Student: The target is the bacillithiol system protein YtxJ from Fodinibius.

Its sequence is: MGLFDSIKGAFSGPEPADCWHVLEKPEEVSDVAEASRTSPQLIYKHSYRCATCLFARQRIEDIADDIRKKATLHFVDVLARRPVSDRITEMLAVRHESPQLLLLYRGKVVWHASHGAIKADAVLSELKKLDVPVDT

The starting minibinder is: SSPVDRQFLRMLRLVVQEMRRVLRNRRGLDREIVEFYRDDLADYERAVKEVEDREIRREVRRQIRAIRRHLRRMEALLAA

The two are predicted to dock like this:
């Protein structure tokens, strides 16, 4: 028995709330990017051994009802679903962080934040920008 | 009084207990385990700023100090 495996298994946290769509397979990252062509998508990378993740997840969940008026929320357990996390980094070209939140619209990452930068007012502000047409 | 503050303190108490078990069962101790805890410690030191409850923050800092002491002991054992 590996002591390291025992240590990792001791930290199971609360299951994701109903506001989240849990990503389990790397192929689903492509599906999220496709969905972003017409509807904003947020991908949240979470680690159950990460203390800063506890606080970031709570801040997102506190405003989940407001977020869901405009965007779909996706949850990635980066420890249990490493291939999903790796695919996000590879396809979206944003350096992996945990916690990390990525906003996708029209097939592109239009905003991302990590750690303490994941703040309720920042998320809501970025979502509001997507409602305003760009002047030509 | 925040539930997330209490969750953080609970997490740290579990980590301290876990590290005590690792130190008592030294045969499994290796560099990978030490690096794992070093990364954990860096994260905890960042998260302290998020703790709003002053009494819980004091307890969190106490647990972080214990974690740091245990990590130093693990490093010393590997160097021997």
């Amino acid at each position: 028995m590996g002591l390291f495996d025992s240590i990792k298994g001791a930290f199971s946290g609360p299951e994701p709330a109903d506001c989240w769509h849990v990503l389990e397979k790397p192929e689903e990252v492509s599906d999220v990017a496709e969905a972003s062509r017409t509807s904003p998508q947020l991908i949240y990378k979470h680690s159950y051994r990460c203390a800063t993740c506890l606080f970031a997840r709570q801040r997102i969940e506190d405003i989940a009802d407001d977020i869901r008026k405009k965007a779909t929320l996706h949850f990635v357990d980066v420890l249990a679903r490493r291939p999903v996390s790796d695919r996000i980094t590879e396809m979206l070209a944003v350096r992996h962080e945990s916690p990390q939140l990525l906003l996708l619209y029209r097939g592109k990452v239009v905003w991302h934040a990590s750690h303490g930068a994941i703040k309720a007012d920042a998320v809501l502000s970025e979502l509001k920008k997507l409602d305003v047409p760009v002047d030509t | 009084s925040s539930p997330v503050d209490r969750q953080f303190l609970r997490m740290l108490r579990l980590v301290v207990q876990e590290m005590r078990r690792v130190l008592r069962n030294r045969r499994g101790l290796d560099r990978e385990i030490v690096e794992f805890y070093r990364d954990d410690l860096a994260d905890y030191e960042r998260a302290v700023k998020e703790v709003e409850d002053r009494e819980i923050r004091r307890e969190v800092r106490r647990q972080i100090r214990a974690i740091r002491r245990h990590l130093r002991r693990m490093e010393a054992l590997l160097a021997a």

Every structure and effect on binding here comes from computation rather than measurement. What does the binder swap D43L do in the first round?

Tutor: It is predicted to be strongly deleterious. D43, on the binder's second helix, sits against target C50 and A51 and hydrogen bonds to the backbone of A51 and T52 and to the T52 side chain. Leucine's side chain cannot make those bonds, which may be why the variant has no reliable placement. The starting design stays.

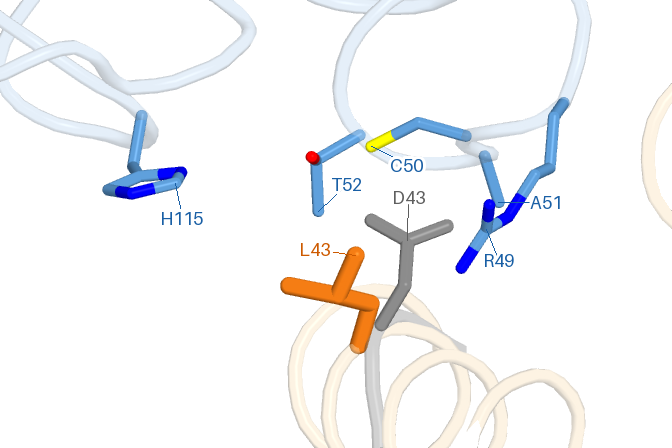
D43L near target C50, A51 and T52, with the old side chain gray, the new one orange and target residues blue. Dashes in these pictures mark polar contacts in a single prediction; the discussion ignores those that don't recur across predictions.

Student: What about E50M, further along that helix?

Tutor: That swap is expected to hurt. E50 rests on target F55 and forms a salt bridge with target R59. Methionine touches both and also reaches target T52 and G116, but cannot pair charges. The binder shifts, and its M11 leaves target A51 and L54, losses that may outweigh the added contact.

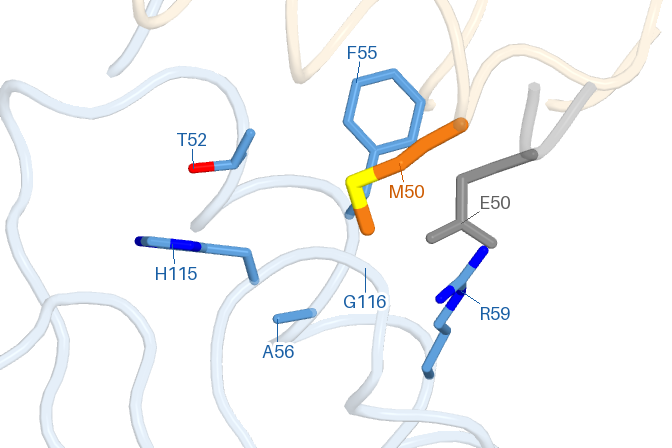
E50M with target T52, F55, R59 and G116.

Student: And F36Y/D43M together?

Tutor: The variant is expected to be a weaker binder. Y36, on the second helix, gains a hydrogen bond to target R49 but loses target I7, and binder E18 loses its salt bridge to R49. M43 still meets target C50 and A51 without aspartate's hydrogen bonds. Either swap could contribute.

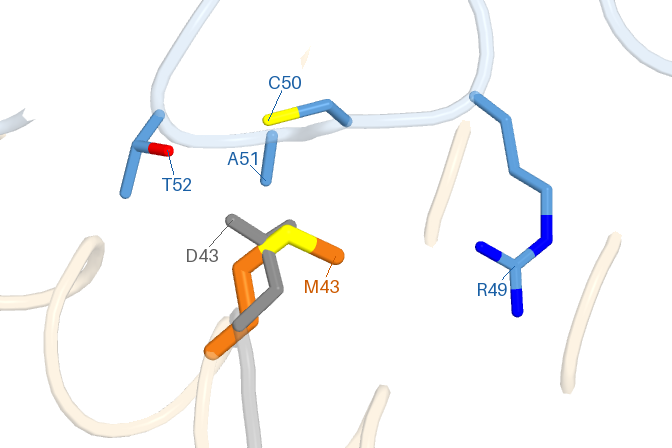
D43M beside target R49, C50, A51 and T52.

Student: How does F8K, on the first helix, fare?

Tutor: It is predicted to destabilize the complex greatly. F8 lies against target A51 and F55, and with lysine there, no dependable bound arrangement emerges. A charged group probably suits this nonpolar patch poorly.

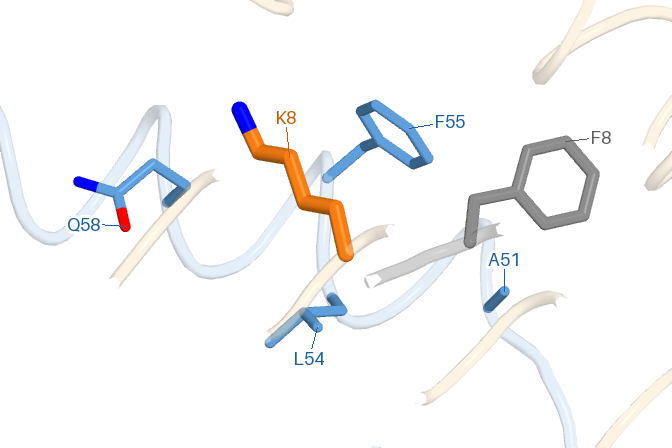
F8K with target A51, L54, F55 and Q58.

Student: What happens with M11V/E18W, both on the first helix?

Tutor: The pair is predicted to be deleterious. M11 spans target F11, R49, C50, A51 and L54, whereas the shorter valine meets only target A10 and F11. W18 keeps target I7 and adds L3, but cannot replace glutamate's salt bridge to R49. Lost reach and lost charge pairing are both plausible causes.

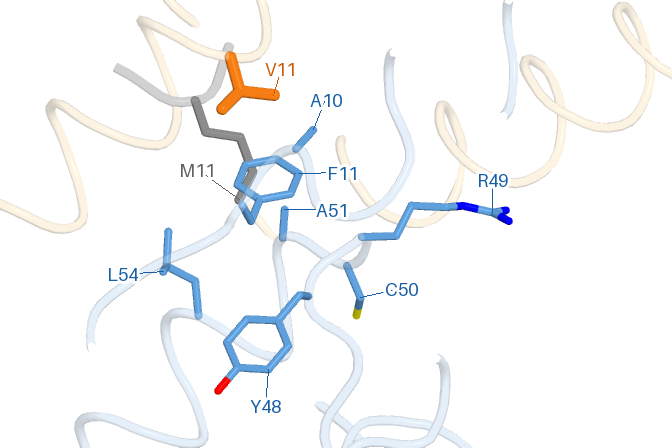
M11V among target A10, F11, R49, C50, A51 and L54.

Student: And if the combination is M11V/E50V?

Tutor: A much weaker binder is expected. V11 again meets only target A10 and F11, while V50 keeps target F55 without the bridge to R59. The binder moves, and its E18 no longer pairs with target R49. A new hydrogen bond from binder Q7 to the backbone of target S12 apparently does not compensate.

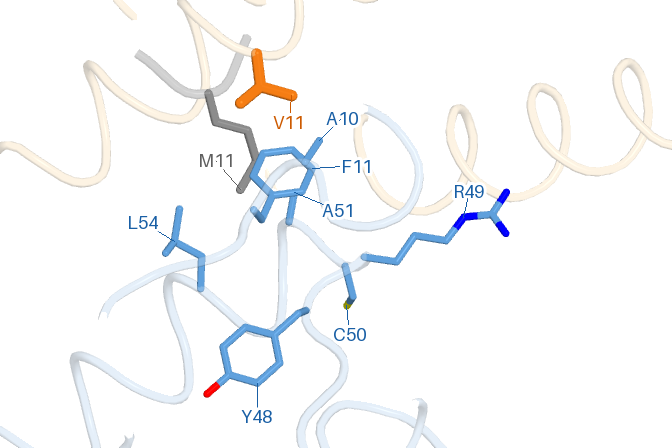
M11V with target A10, F11, R49 and L54.

Student: What does Q7W/D43Y give?

Tutor: These swaps are expected to hurt badly. Q7, on the first helix, originally touches target L54, and D43 bonds to target A51 and T52. The variant cannot be placed with confidence, so its contacts are unknown. Losing aspartate may be enough, given D43L, but tryptophan's share is unclear.

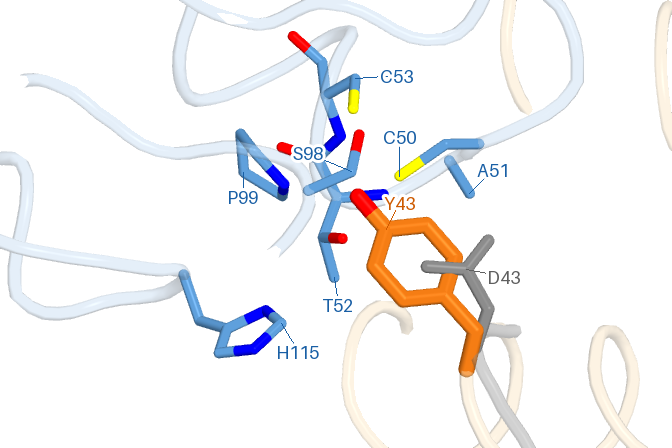
D43Y laid onto the earlier design's pose, near target C50, A51, T52 and H115.

Student: How about I33L/E50M?

Tutor: This pair is predicted to destabilize the complex. I33, on the second helix, contacts target L3 and F4, while leucine keeps only F4. M50 again gives up the salt bridge to target R59 and spreads toward T52 and G116. E50M is unfavorable alone, so leucine need not be to blame.

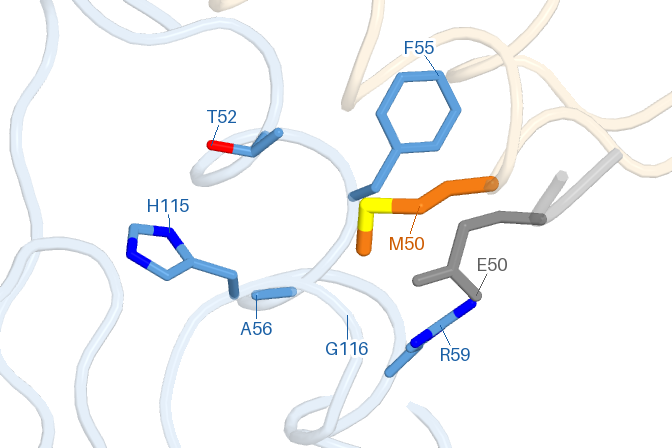
E50M beside target T52, F55, R59 and G116.

Student: What does I33A do by itself?

Tutor: It is predicted to be neutral. Alanine loses target F4 and only grazes L3, and the bridge between binder E18 and target R49 disappears too. Neither that bridge nor a bulky residue at 33 seems essential. The starting sequence remains the best design so far.

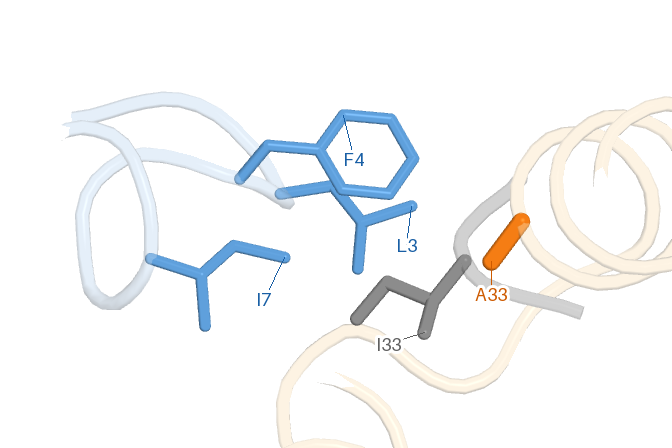
I33A with target L3, F4 and I7.

Student: And V15L, on the first helix?

Tutor: Expect a weaker binder. Valine fits against target F11, but leucine loses it and just brushes target I7. Binder L14 also leaves F11, and binder E18 and E32 lose their links to target R49 and F4. Those indirect losses also occur with neutral I33A, so the local fit at 15 is the likelier cause.

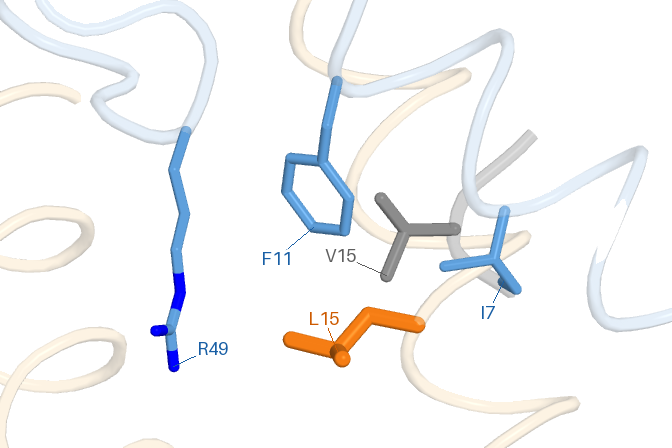
V15L near target I7, F11 and R49.

Student: What comes of Y37V/Y44E, both on the second helix?

Tutor: Together they are predicted to be deleterious. Position 37 trades target I7 for F4, and E44 scarcely reaches target A51, where tyrosine makes steady contact. Binder L14 and V15 also leave target F11. Removing the rings may loosen the packing, though this round cannot separate the swaps.

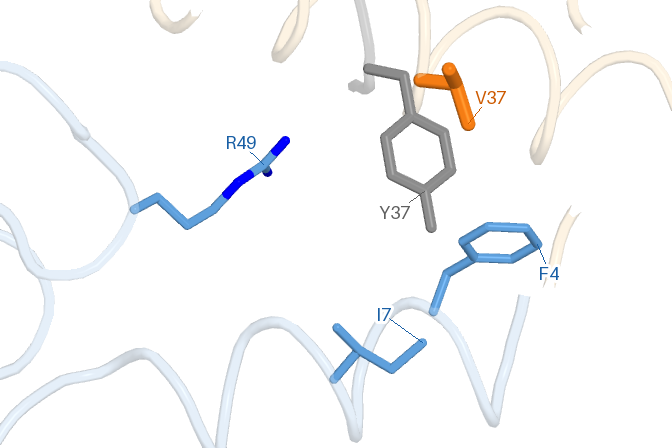
Y37V with target F4, I7 and R49.

Student: What about F36M/E50L?

Tutor: This pair is predicted to be beneficial, and it becomes the best design so far. F36 contacts target F4, I7 and R49, while the flexible methionine keeps just R49. L50 stays on target F55 and gives up the bridge to R59. Leucine may suit that aromatic neighbor, but the contacts alone do not explain the gain, and neither swap can take sole credit.

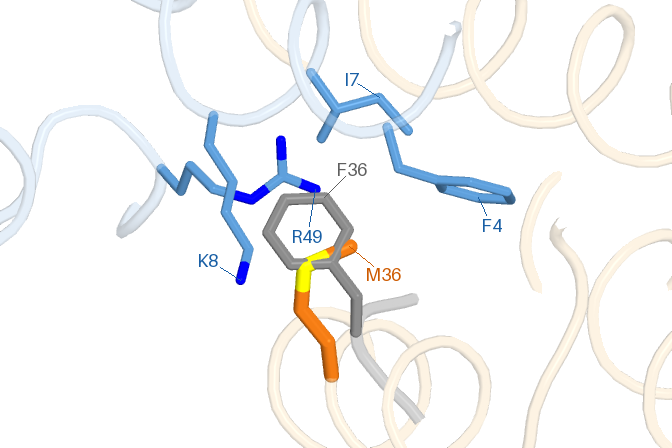
F36M near target F4, I7, K8 and R49.

Student: Carrying those forward, what does M11F/M36D do?

Tutor: It is predicted to destabilize the complex severely. Binder position 11 leaves target R49, C50, A51 and L54, and its new ring lies against target F4, I7, A10 and F11. D36 hardly meets target R49 despite their opposite charges. The binder shifts, perhaps because the rigid ring cannot fit where methionine does. Both swaps are dropped.

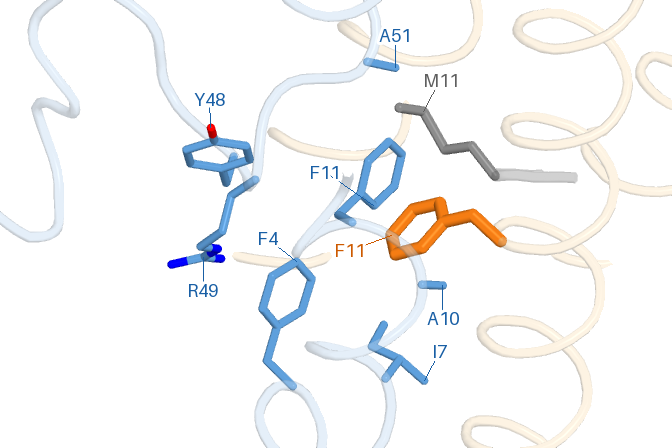
M11F among target F4, I7, A10, F11 and R49.

Student: And V4D, near the start of the first helix?

Tutor: No real change in binding is expected. Valine touches target L54 and F55, and aspartate touches F55 and Q58. This end of the helix may be exposed enough to tolerate a charge. The design keeps V4.

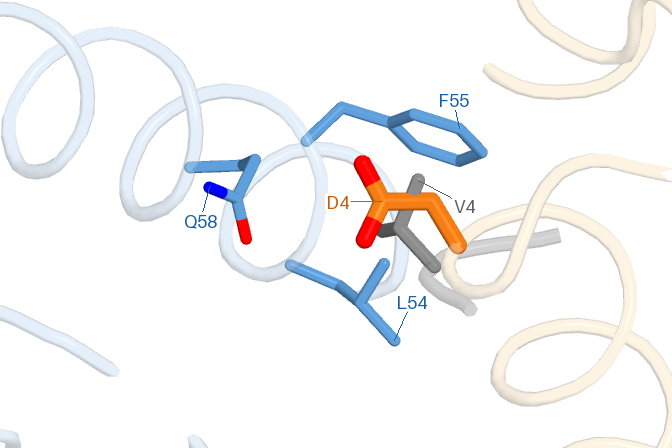
V4D with target L54, F55 and Q58.

Student: How does D5S/L50F compare with the best design so far?

Tutor: It is predicted to be neutral. Position 5, on the first helix, only skims target F55 with either side chain. F50 rests on F55 as leucine does, and binder A47 now touches it too. The larger ring brings no evident advantage in this pairing, and neither swap is kept.

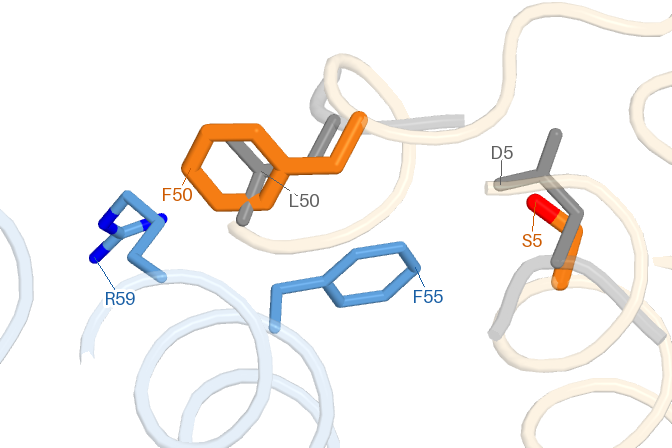
L50F and D5S with target F55 and R59.

Student: What about D43V in this background?

Tutor: A far weaker binder is expected. Valine's branched, nonpolar side chain cannot reproduce the hydrogen bonds to target A51 and T52, and the variant finds no trustworthy position on the target. As with leucine, the missing polar anchor is the likely reason.

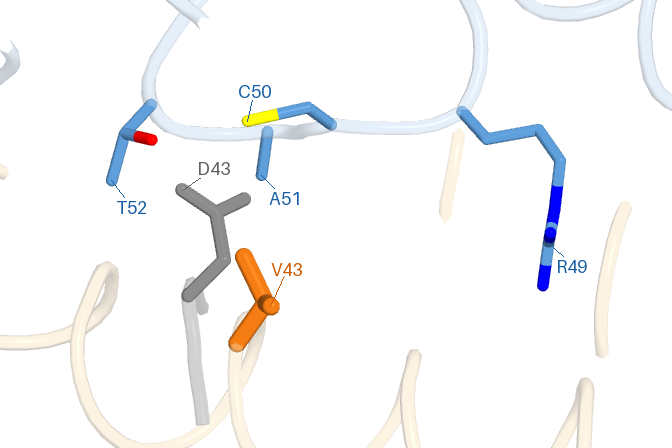
D43V beside target R49, C50, A51 and T52.

Student: And the charge reversal R21D?

Tutor: It is expected neither to help nor to hurt. R21, on the first helix, makes only glancing contact with target L3, and aspartate has no lasting contact at all. The position is probably too peripheral for its charge to matter, and R21 stays.

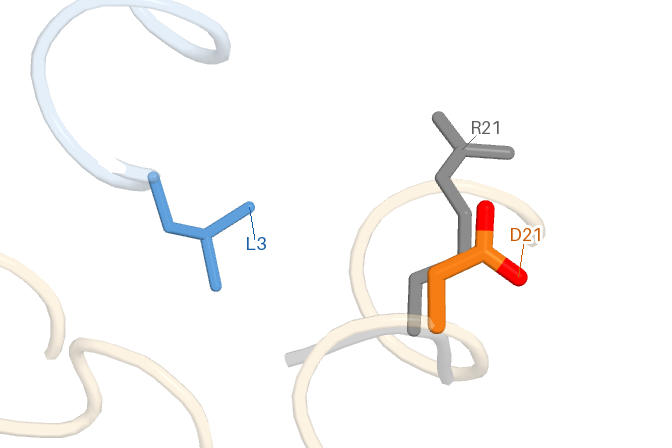
R21D with target L3.

Student: What does L14K do?

Tutor: It is predicted to stabilize the complex, and it is kept. L14, on the first helix, lies against target F11. Lysine preserves that contact and adds a hydrogen bond to target S12. Its long carbon chain plausibly stands in for leucine while its amino group reaches a polar partner.

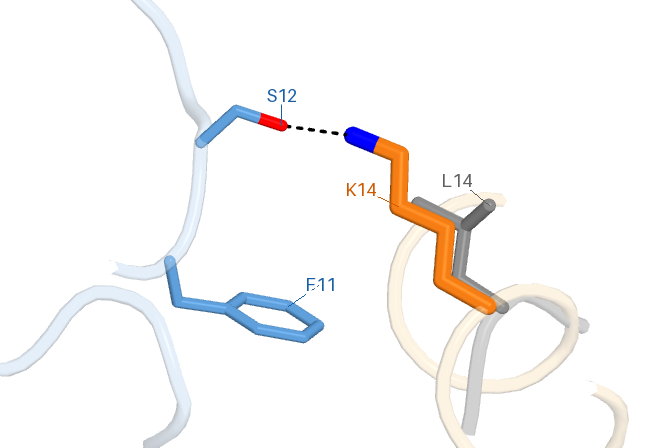
L14K with target F11 and S12.

Student: Which design is best overall?

Tutor: The one carrying L14K/F36M/E50L. It is expected to be a much stronger binder than the start, and its interface is predicted with confidence.

Its sequence is: SSPVDRQFLRMLRKVVQEMRRVLRNRRGLDREIVEMYRDDLADYERAVKLVEDREIRREVRRQIRAIRRHLRRMEALLAA

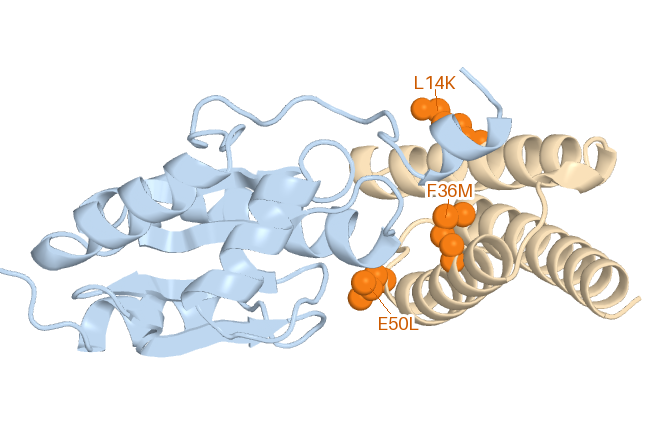
The whole final complex, with the target pale blue, the binder pale orange and the side chains changed by L14K/F36M/E50L as orange spheres.

Student: So what does this target want from a binder?

Tutor: The predictions favor aspartate at binder position 43, hydrogen bonded to target A51 and T52, with nonpolar packing nearby. That means F8 against target A51 and F55, and probably a long, flexible M11 reaching target R49, C50, A51 and L54, although 11 only ever changes alongside another position. Binder E18 and D40 pair with target R49 in the final model.

They also favor lysine at 14, which combines packing on target F11 with a bond to S12, and methionine at 36 together with leucine at 50. Binder positions 4, 5, 21 and 33 appear more forgiving. They argue against replacing D43, putting lysine at 8, enlarging V15 to leucine or using methionine at 50, and against the combinations that replace M11 or remove both Y37 and Y44.